# A helical minibinder against archaemetzincin

The starting design was an 88-residue, three-helix minibinder against archaemetzincin from Flavobacteriales.

Target sequence: MIKWIFLFVVASSCLFGCQKEHKKVSEDTVILVQPFEGMDNALVDTVLTTFQEVYGVKAYAKSAIAIPSYSFVDIKSPRYRADSLIRFLRDSIYPQHANVDHILGLIDEDISTTKYSNFKKKEVKSPSSKYQDWGIYGLGFCPGKTAIVSTHRLKKGTSKENFILRLKKVSCHELGHNFGLPHCPNTNCIMQDAAETIKTIDNVALQLCEACRLKIGLPAK

Starting design: MSLEELLEKFEKVFKELYKEAVESDVPYEQMEDFFKQVVEEFFEENSGDDSSSKSFKSKELKKALYELQQELFFEEALKYLNDPEYLQ

Modelled complex:
């Protein structure tokens, strides 16, 4: 059993032309930033630059597209289901872009999701009045192809400069989920859980901790 | 049961549940509290009956389980990211 594993490992490393097992975040990684209608192009440019600076990836944007009408809800307020948006990006946009590794959507409208205590039983976290249709900053598959970030809640109660910094941090956070990173307990990491309070976002520097950097293949700082 | 045996048992439980989570097509925020509960339930089922007199040691076990889950989560994620059939 162990002898078989060692023999296969040695033979496999000599024969692999397949790069999938060694794929890490690198300068060859390509991110599409897909704005939805109403998004400010200066904010799109900011996110493109931030992905290059934080992750060292290639990033580009396309023209804004219509928000899919089926994602709209008006349970607590008019807004768009984030889970529908990331599935739209994955199922309708991603197949059109053979050279793209991940898509980060940017939307200026409010977004929401359902927070489950148990997703298998579809048990909504208590109190359900809060979590059935819960307003959020962003959402991403982990691991996954797509994520969404909304500026709607990030711009409230702050300066323009700090709003921009929030956007950078949340965008990198959701893309980090696409790379397979879970929430990080390190208070010096943008992968901290910030879903419940903007204070966590405001208090963290725009960076991954060394452990998270190492996991996805970024150079040590 | 030894610590090593407990961690190996947890690893098996986690990997099966992670596979189910990925197959359920749910985003991270919708599955996060489930995995927190997995650690809590595993800890309660596998901590000794003498937990009151070993509360400090029990806290270190729970911390070790959370840390192990963090590592396993990424290790499993990497397998799915590197599997071309995952994205179909």
């Amino acid at each position: 059993m162990i002898k078989w594993i060692f023999l296969f490992v040695v033979a496999s490393s000599c024969l692999f032309g397949c790069q999938k097992e060694h794929k890490k975040v690198s300068e060859d990684t390509v991110i599409l930033v897909q704005p939805f209608e109403g998004m400010d192009n200066a904010l799109v440019d900011t996110v493109l630059t931030t992905f290059q600076e934080v992750y060292g990836v290639k990033a580009y944007a396309k023209s804004a597209i219509a928000i899919p009408s089926y994602s709209f809800v008006d349970i607590k307020s008019p807004r768009y289901r984030a889970d529908s948006l990331i599935r739209f990006l994955r199922d309708s946009i991603y197949p059109q872009h053979a050279n793209v590794d991940h898509i980060l959507g940017l939307i200026d409208e409010d977004i929401s999701t359902t927070k489950y205590s148990n997703f298998k039983k579809k048990e909504v976290k208590s109190p359900s009045s809060k979590y059935q249709d819960w307003g959020i900053y962003g959402l991403g598959f982990c691991p996954g192809k797509t994520a969404i970030v909304s500026t709607h809640r990030l711009k409230k109660g702050t300066s323009k400069e700090n709003f921009i910094l929030r956007l950078k941090k949340v965008s990198c956070h959701e893309l980090g989920h696409n790379f397979g990173l879970p929430h990080c307990p390190n208070t010096n990491c943008i992968m901290q859980d910030a879903a419940e309070t903007i204070k966590t976002i405001d208090n963290v520097a725009l960076q991954l901790c060394e452990a998270c950097r190492l996991k996805i293949g970024l150079p040590a700082k | 049961m030894s610590l090593e045996e407990l961690l190996e048992k947890f690893e098996k439980v986690f990997k099966e549940l992670y596979k189910e989570a990925v197959e359920s097509d749910v985003p991270y925020e919708q599955m996060e509290d489930f995995f927190k509960q997995v650690v809590e339930e595993f800890f309660e089922e596998n901590s000794g009956d003498d937990s009151s007199s070993k509360s400090f040691k029990s806290k270190e076990l729970k911390k070790a389980l959370y840390e192990l889950q963090q590592e396993l989560f990424f290790e499993e994620a990497l397998k799915y990211l590197n599997d071309p059939e995952y994205l179909q």

The binder's first helix and the following loop lay against target F119, K120, R87 and R90. Y28 opened the second helix, pairing backbones with target G140 and packing against target C142, H177, P182 and H183. The third helix covered target P143, G180 to P182, K215 and I216. All structures and binding effects described here were computed, not measured in a laboratory.

## The first loop and the second helix

The first design was D25E+F73L. D25 had formed salt bridges with target R87 and R90, and F73 had rested on target C142 and P182. The modelled interface deteriorated sharply. E25 lost the R87 salt bridge, L73 reached only P182, and binder Y86 left target P143. The smaller leucine may have underfilled its site, although neither replacement was tested alone.

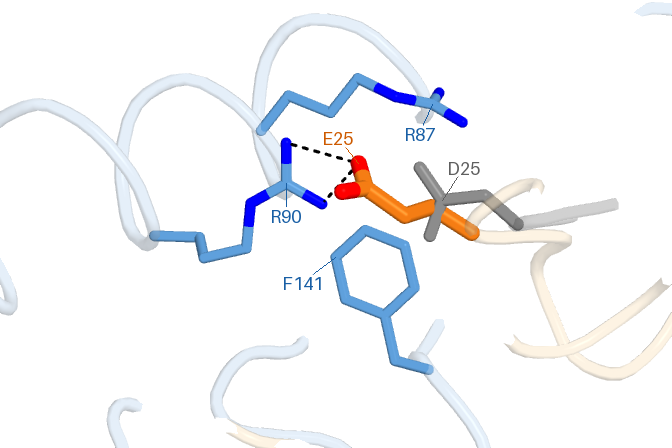
D25E near target R87, R90 and F141, with the old side chain gray, the new one orange and target residues blue. Only one of the repeated predictions is pictured each time, with dashes for its possible hydrogen bonds; some don't hold up in repeat predictions, and the text doesn't count them.

In S24Q+E32A+D33L, S24 had touched target F119, E32 had hydrogen-bonded to target H183, and D33 had paired with target K115 and K125. This was a poorer predicted binder than the start. Q24 only grazed the target, A32 made no lasting contact, and L33 settled on target Y116 and F119. Binder E20 and E29 also lost salt bridges, so the new packing perhaps failed to repay the lost charge pairing.

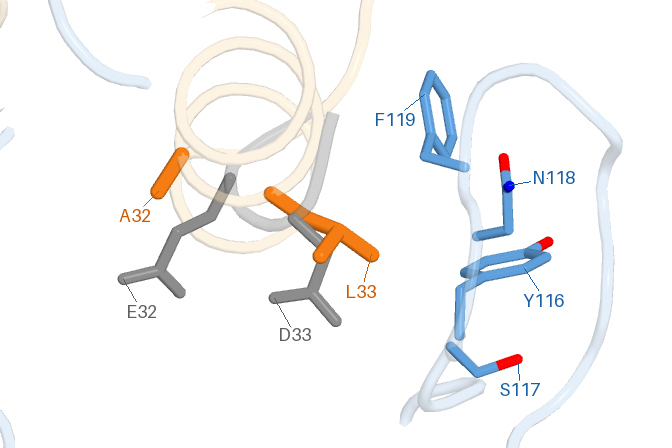
D33L and E32A near target Y116 to F119, with the old binder laid onto the new pose.

## The third helix

F74Y+A77P changed F74, which had packed against target G180, L181, K215 and I216, and A77, which had touched target P143 and G180. The pair was predicted to be severely damaging, and no reliable binding pose emerged. Proline lacks the backbone hydrogen a helix needs, making it the likelier cause, though the tyrosine hydroxyl could have contributed.

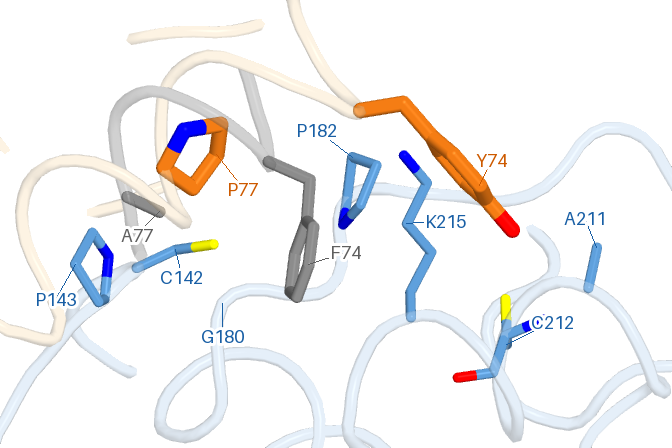
F74Y and A77P near target P143, G180, P182 and K215.

Next, F73A+Y80W replaced the ring on target C142 and P182, along with a tyrosine that only brushed target P143. The design was expected to be a much weaker binder and could not be placed with confidence. As with F73L, shrinking position 73 plausibly removed important packing.

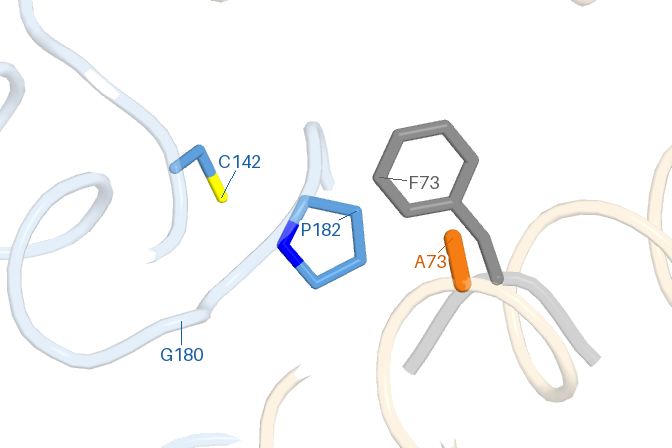
F73A near target C142, G180 and P182.

E67L+F74W combined a glutamate that had no regular target partner with the phenylalanine over target G180, L181, K215 and I216. The modelled interface improved, and this design became the running best. L67 reached target P185, W74 kept the phenylalanine's partners, and binder K36 gained a salt bridge to target D193. Added nonpolar surface probably helped, but the credit could not be divided between the replacements.

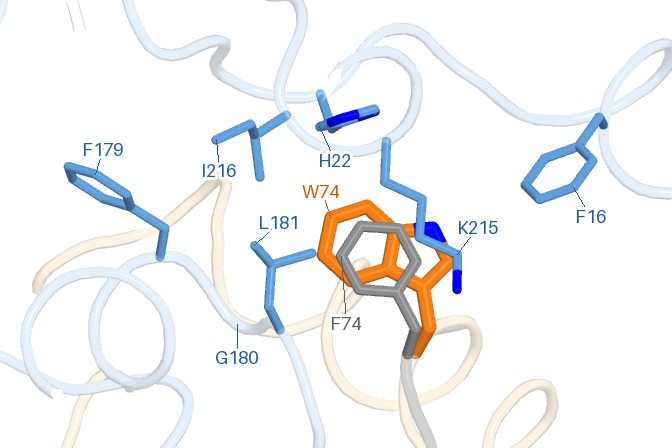
F74W near target G180, L181, K215 and I216, with the old binder laid onto the new pose.

E71A+L78E+N82R was built on that design. E71 had paired with target K215, L78 and N82 had leaned on target H22, and N82 had hydrogen-bonded to the backbone of target E21 and K23. These replacements were predicted to impair binding. E78 and R82 still touched H22, but the salt bridge and backbone hydrogen bonds disappeared, which may explain the decline.

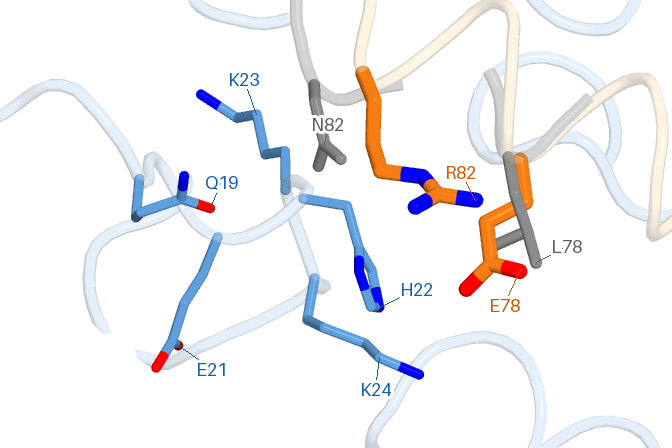
N82R and L78E near target E21, H22 and K23.

## The second helix and its neighbours

Y28N+M31I altered the tyrosine lodged among target G140, C142, H177, P182 and H183, and a methionine in faint contact with target C142. The result was a far poorer predicted binder. N28 retained C142 and hydrogen-bonded to H177 but lost the other partners, while I31 skimmed target F119. The whole binder shifted, suggesting that the tyrosine ring had helped fix its position.

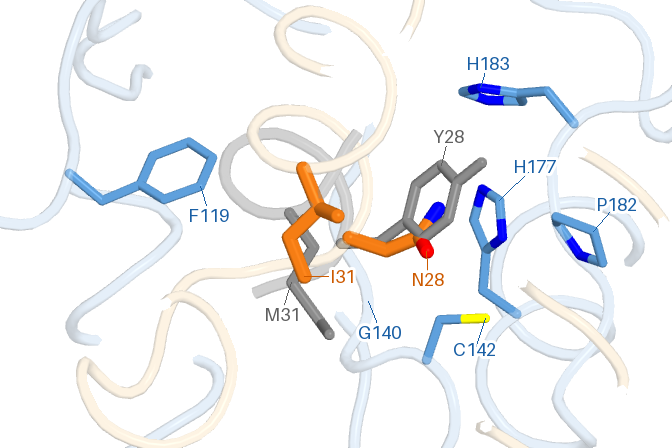
Y28N and M31I near target F119, G140, C142, H177, P182 and H183.

Before Q30I+K36Y+W74D, Q30 had contacted target D83 and Y116, K36 had paired with target D193, and W74 had covered target G180, L181, K215 and I216. Together the replacements were predicted to impair binding greatly, leaving no dependable pose. Aspartate seemed poorly suited to the tryptophan's largely nonpolar site, but the other replacements also removed polar links.

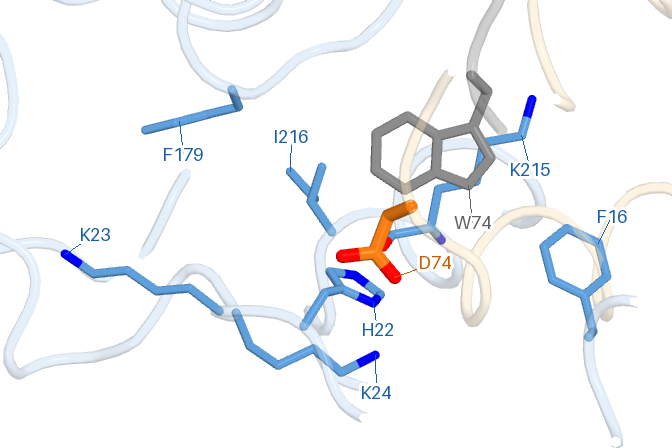
W74D near target F179, K215 and I216, with the variant laid onto the earlier design's pose.

Q30M+F34W+E71F changed the same glutamine, the F34 ring on target F119 and K120, and E71, the partner of target K215. A much weaker binder was expected, again without a credible pose. Lost polar contacts or crowding by tryptophan could have been responsible.

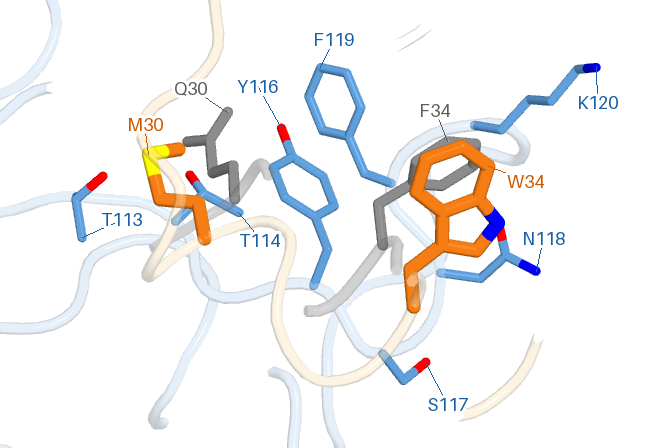
Q30M and F34W near target T113, T114 and Y116 to K120.

## The binder's tail and the surface around target P143

In E32L+L61A+L87Y, E32 had bonded to target H183, L61 had no persistent target contact, and L87 had lain along target P143 to K145. The modelled interface deteriorated markedly. Y87 moved to target H102, and L32 only grazed target H183 and D193. Binder Q70, F73 and W74 lost contact with target H183, C142 and I216, respectively, hinting that the third helix sat less well.

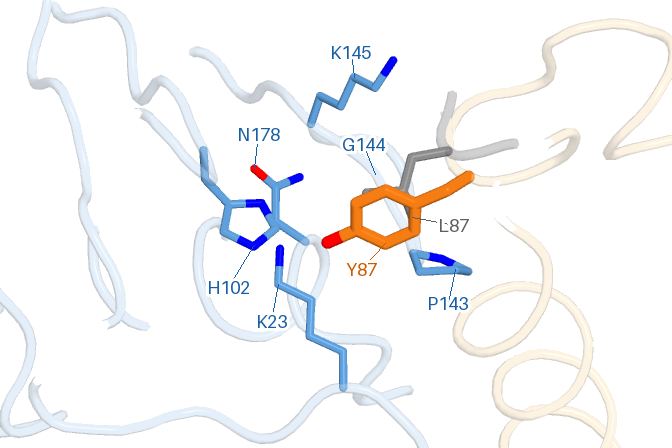
L87Y near target H102 and P143 to K145.

L17N+F56L+L81M involved two residues with no sustained target contact, plus L81, which had touched target P143. The combination was predicted to be advantageous and became the running best. M81 spread across target H22, P143, F179 and G180, while N17 and L56 stayed off the target. Methionine's longer, flexible side chain probably filled this site better, though indirect effects of the other replacements remained possible.

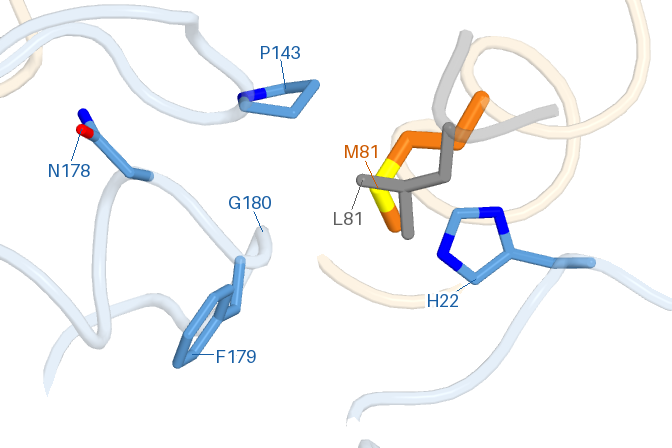
L81M near target H22, P143, F179 and G180.

From there, A77Y+Y80R+N82L replaced A77 on target P143, Y80 at that proline's edge, and N82, which had hydrogen-bonded to the backbone of target H22. This was predicted to be highly damaging, and no trustworthy pose was found. Tyrosine may have been too bulky for the alanine's space, and leucine could not supply the asparagine's side-chain hydrogen bond.

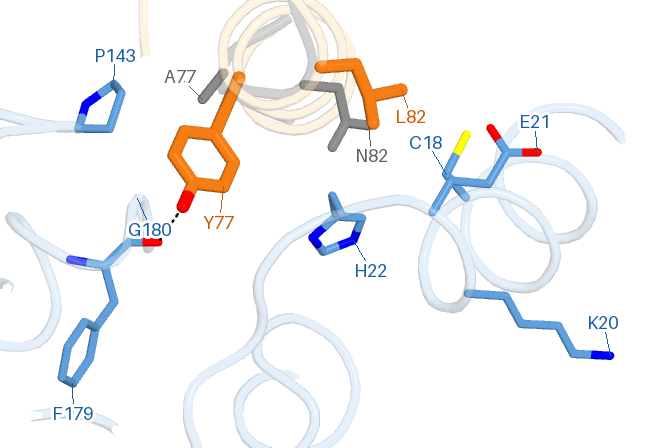
A77Y and N82L near target H22, P143, F179 and G180.

Y80V+Q88N exchanged that peripheral tyrosine and the terminal glutamine, which had no stable target partner. The pair was predicted to be tolerated, with essentially no change, and was not carried forward. V80 packed on target P143 and N88 stayed free, so neither original side chain appeared essential.

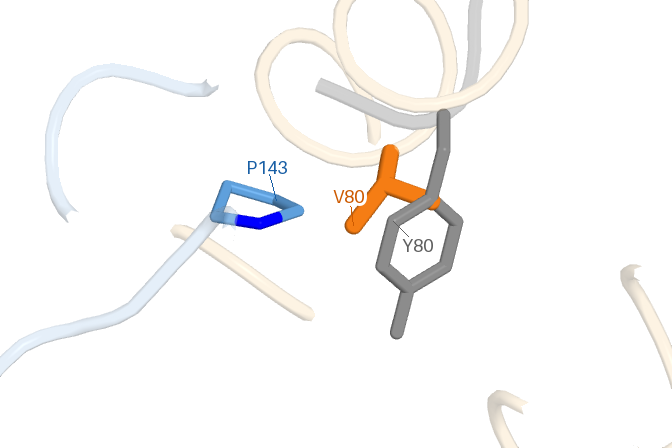
Y80V beside target P143.

## The surfaces around target K215 and R90

In Q37N+W74D, Q37 had lightly touched target S117 and N118, and W74 had spanned target G180 to P182, K215 and I216. The design was a poorer predicted binder. N37 packed on N118, while D74 kept only K215, forming a salt bridge, and the binder shifted. One charge pair apparently could not replace the ring's broad packing. The decline was smaller than with Q30I+K36Y+W74D, suggesting that the accompanying replacements mattered there too.

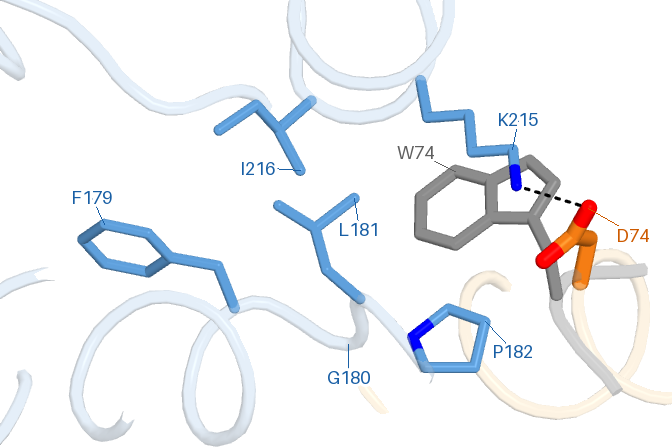
W74D near target F179 to P182, K215 and I216.

D25Q+E32N neutralized D25, the partner of target R90, and E32, which had bonded to target H183 close to the like-charged target D193. Predicted binding was about unchanged, and the running best stood. Q25 kept the backbone hydrogen bond to target R87 but lost the salt bridge, and N32 hardly touched H183. Both acids seemed dispensable, though reduced repulsion may have offset some loss. In hindsight, this pointed toward F73L as the main problem in the first design.

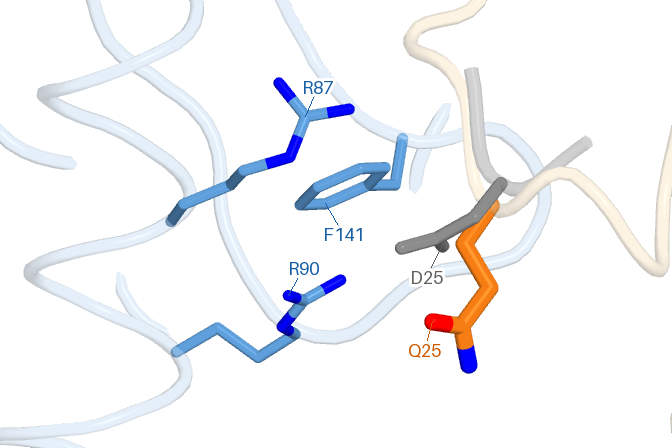
D25Q near target R87, R90 and F141.

## What the target favors

The best design overall carried L17N+F56L+E67L+F74W+L81M. It was expected to be a stronger binder than the start, and its interface was modelled with confidence.

Final design: MSLEELLEKFEKVFKENYKEAVESDVPYEQMEDFFKQVVEEFFEENSGDDSSSKSLKSKELKKALYLLQQELFWEEALKYMNDPEYLQ

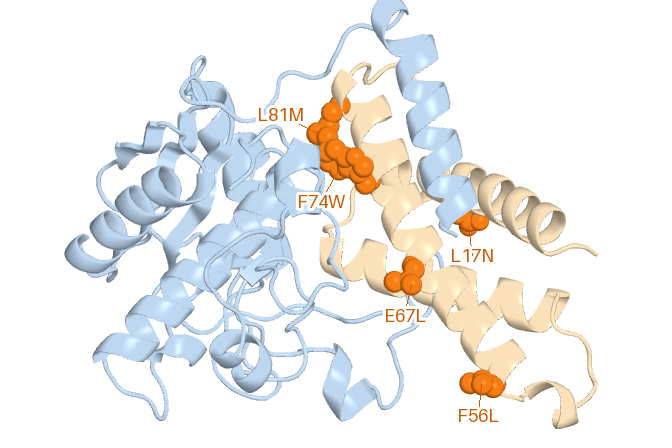
The final complex, with the target pale blue, the binder pale orange and side chains that differ from the start as orange spheres.

The predictions favor an interface carried by large aromatic side chains: binder Y28 among target C142, H177, P182 and H183, binder F73 on target C142 and P182, and binder W74 across target G180 to P182, K215 and I216. Around these, they favor leucine at binder position 67 against target P185, methionine at 81 toward target F179, and a small, helix-compatible residue at 77.

They also favor keeping the polar links of binder Q30, D33, E71 and N82, and binder F34 on target F119, although all of this evidence came from combined replacements. Binder positions 25 and 32 accepted neutral amides, and 80 accepted valine. The changes to avoid, by these predictions, are shrinking the rings at 28 and 73, placing aspartate at 74, and putting proline or a bulky ring at 77.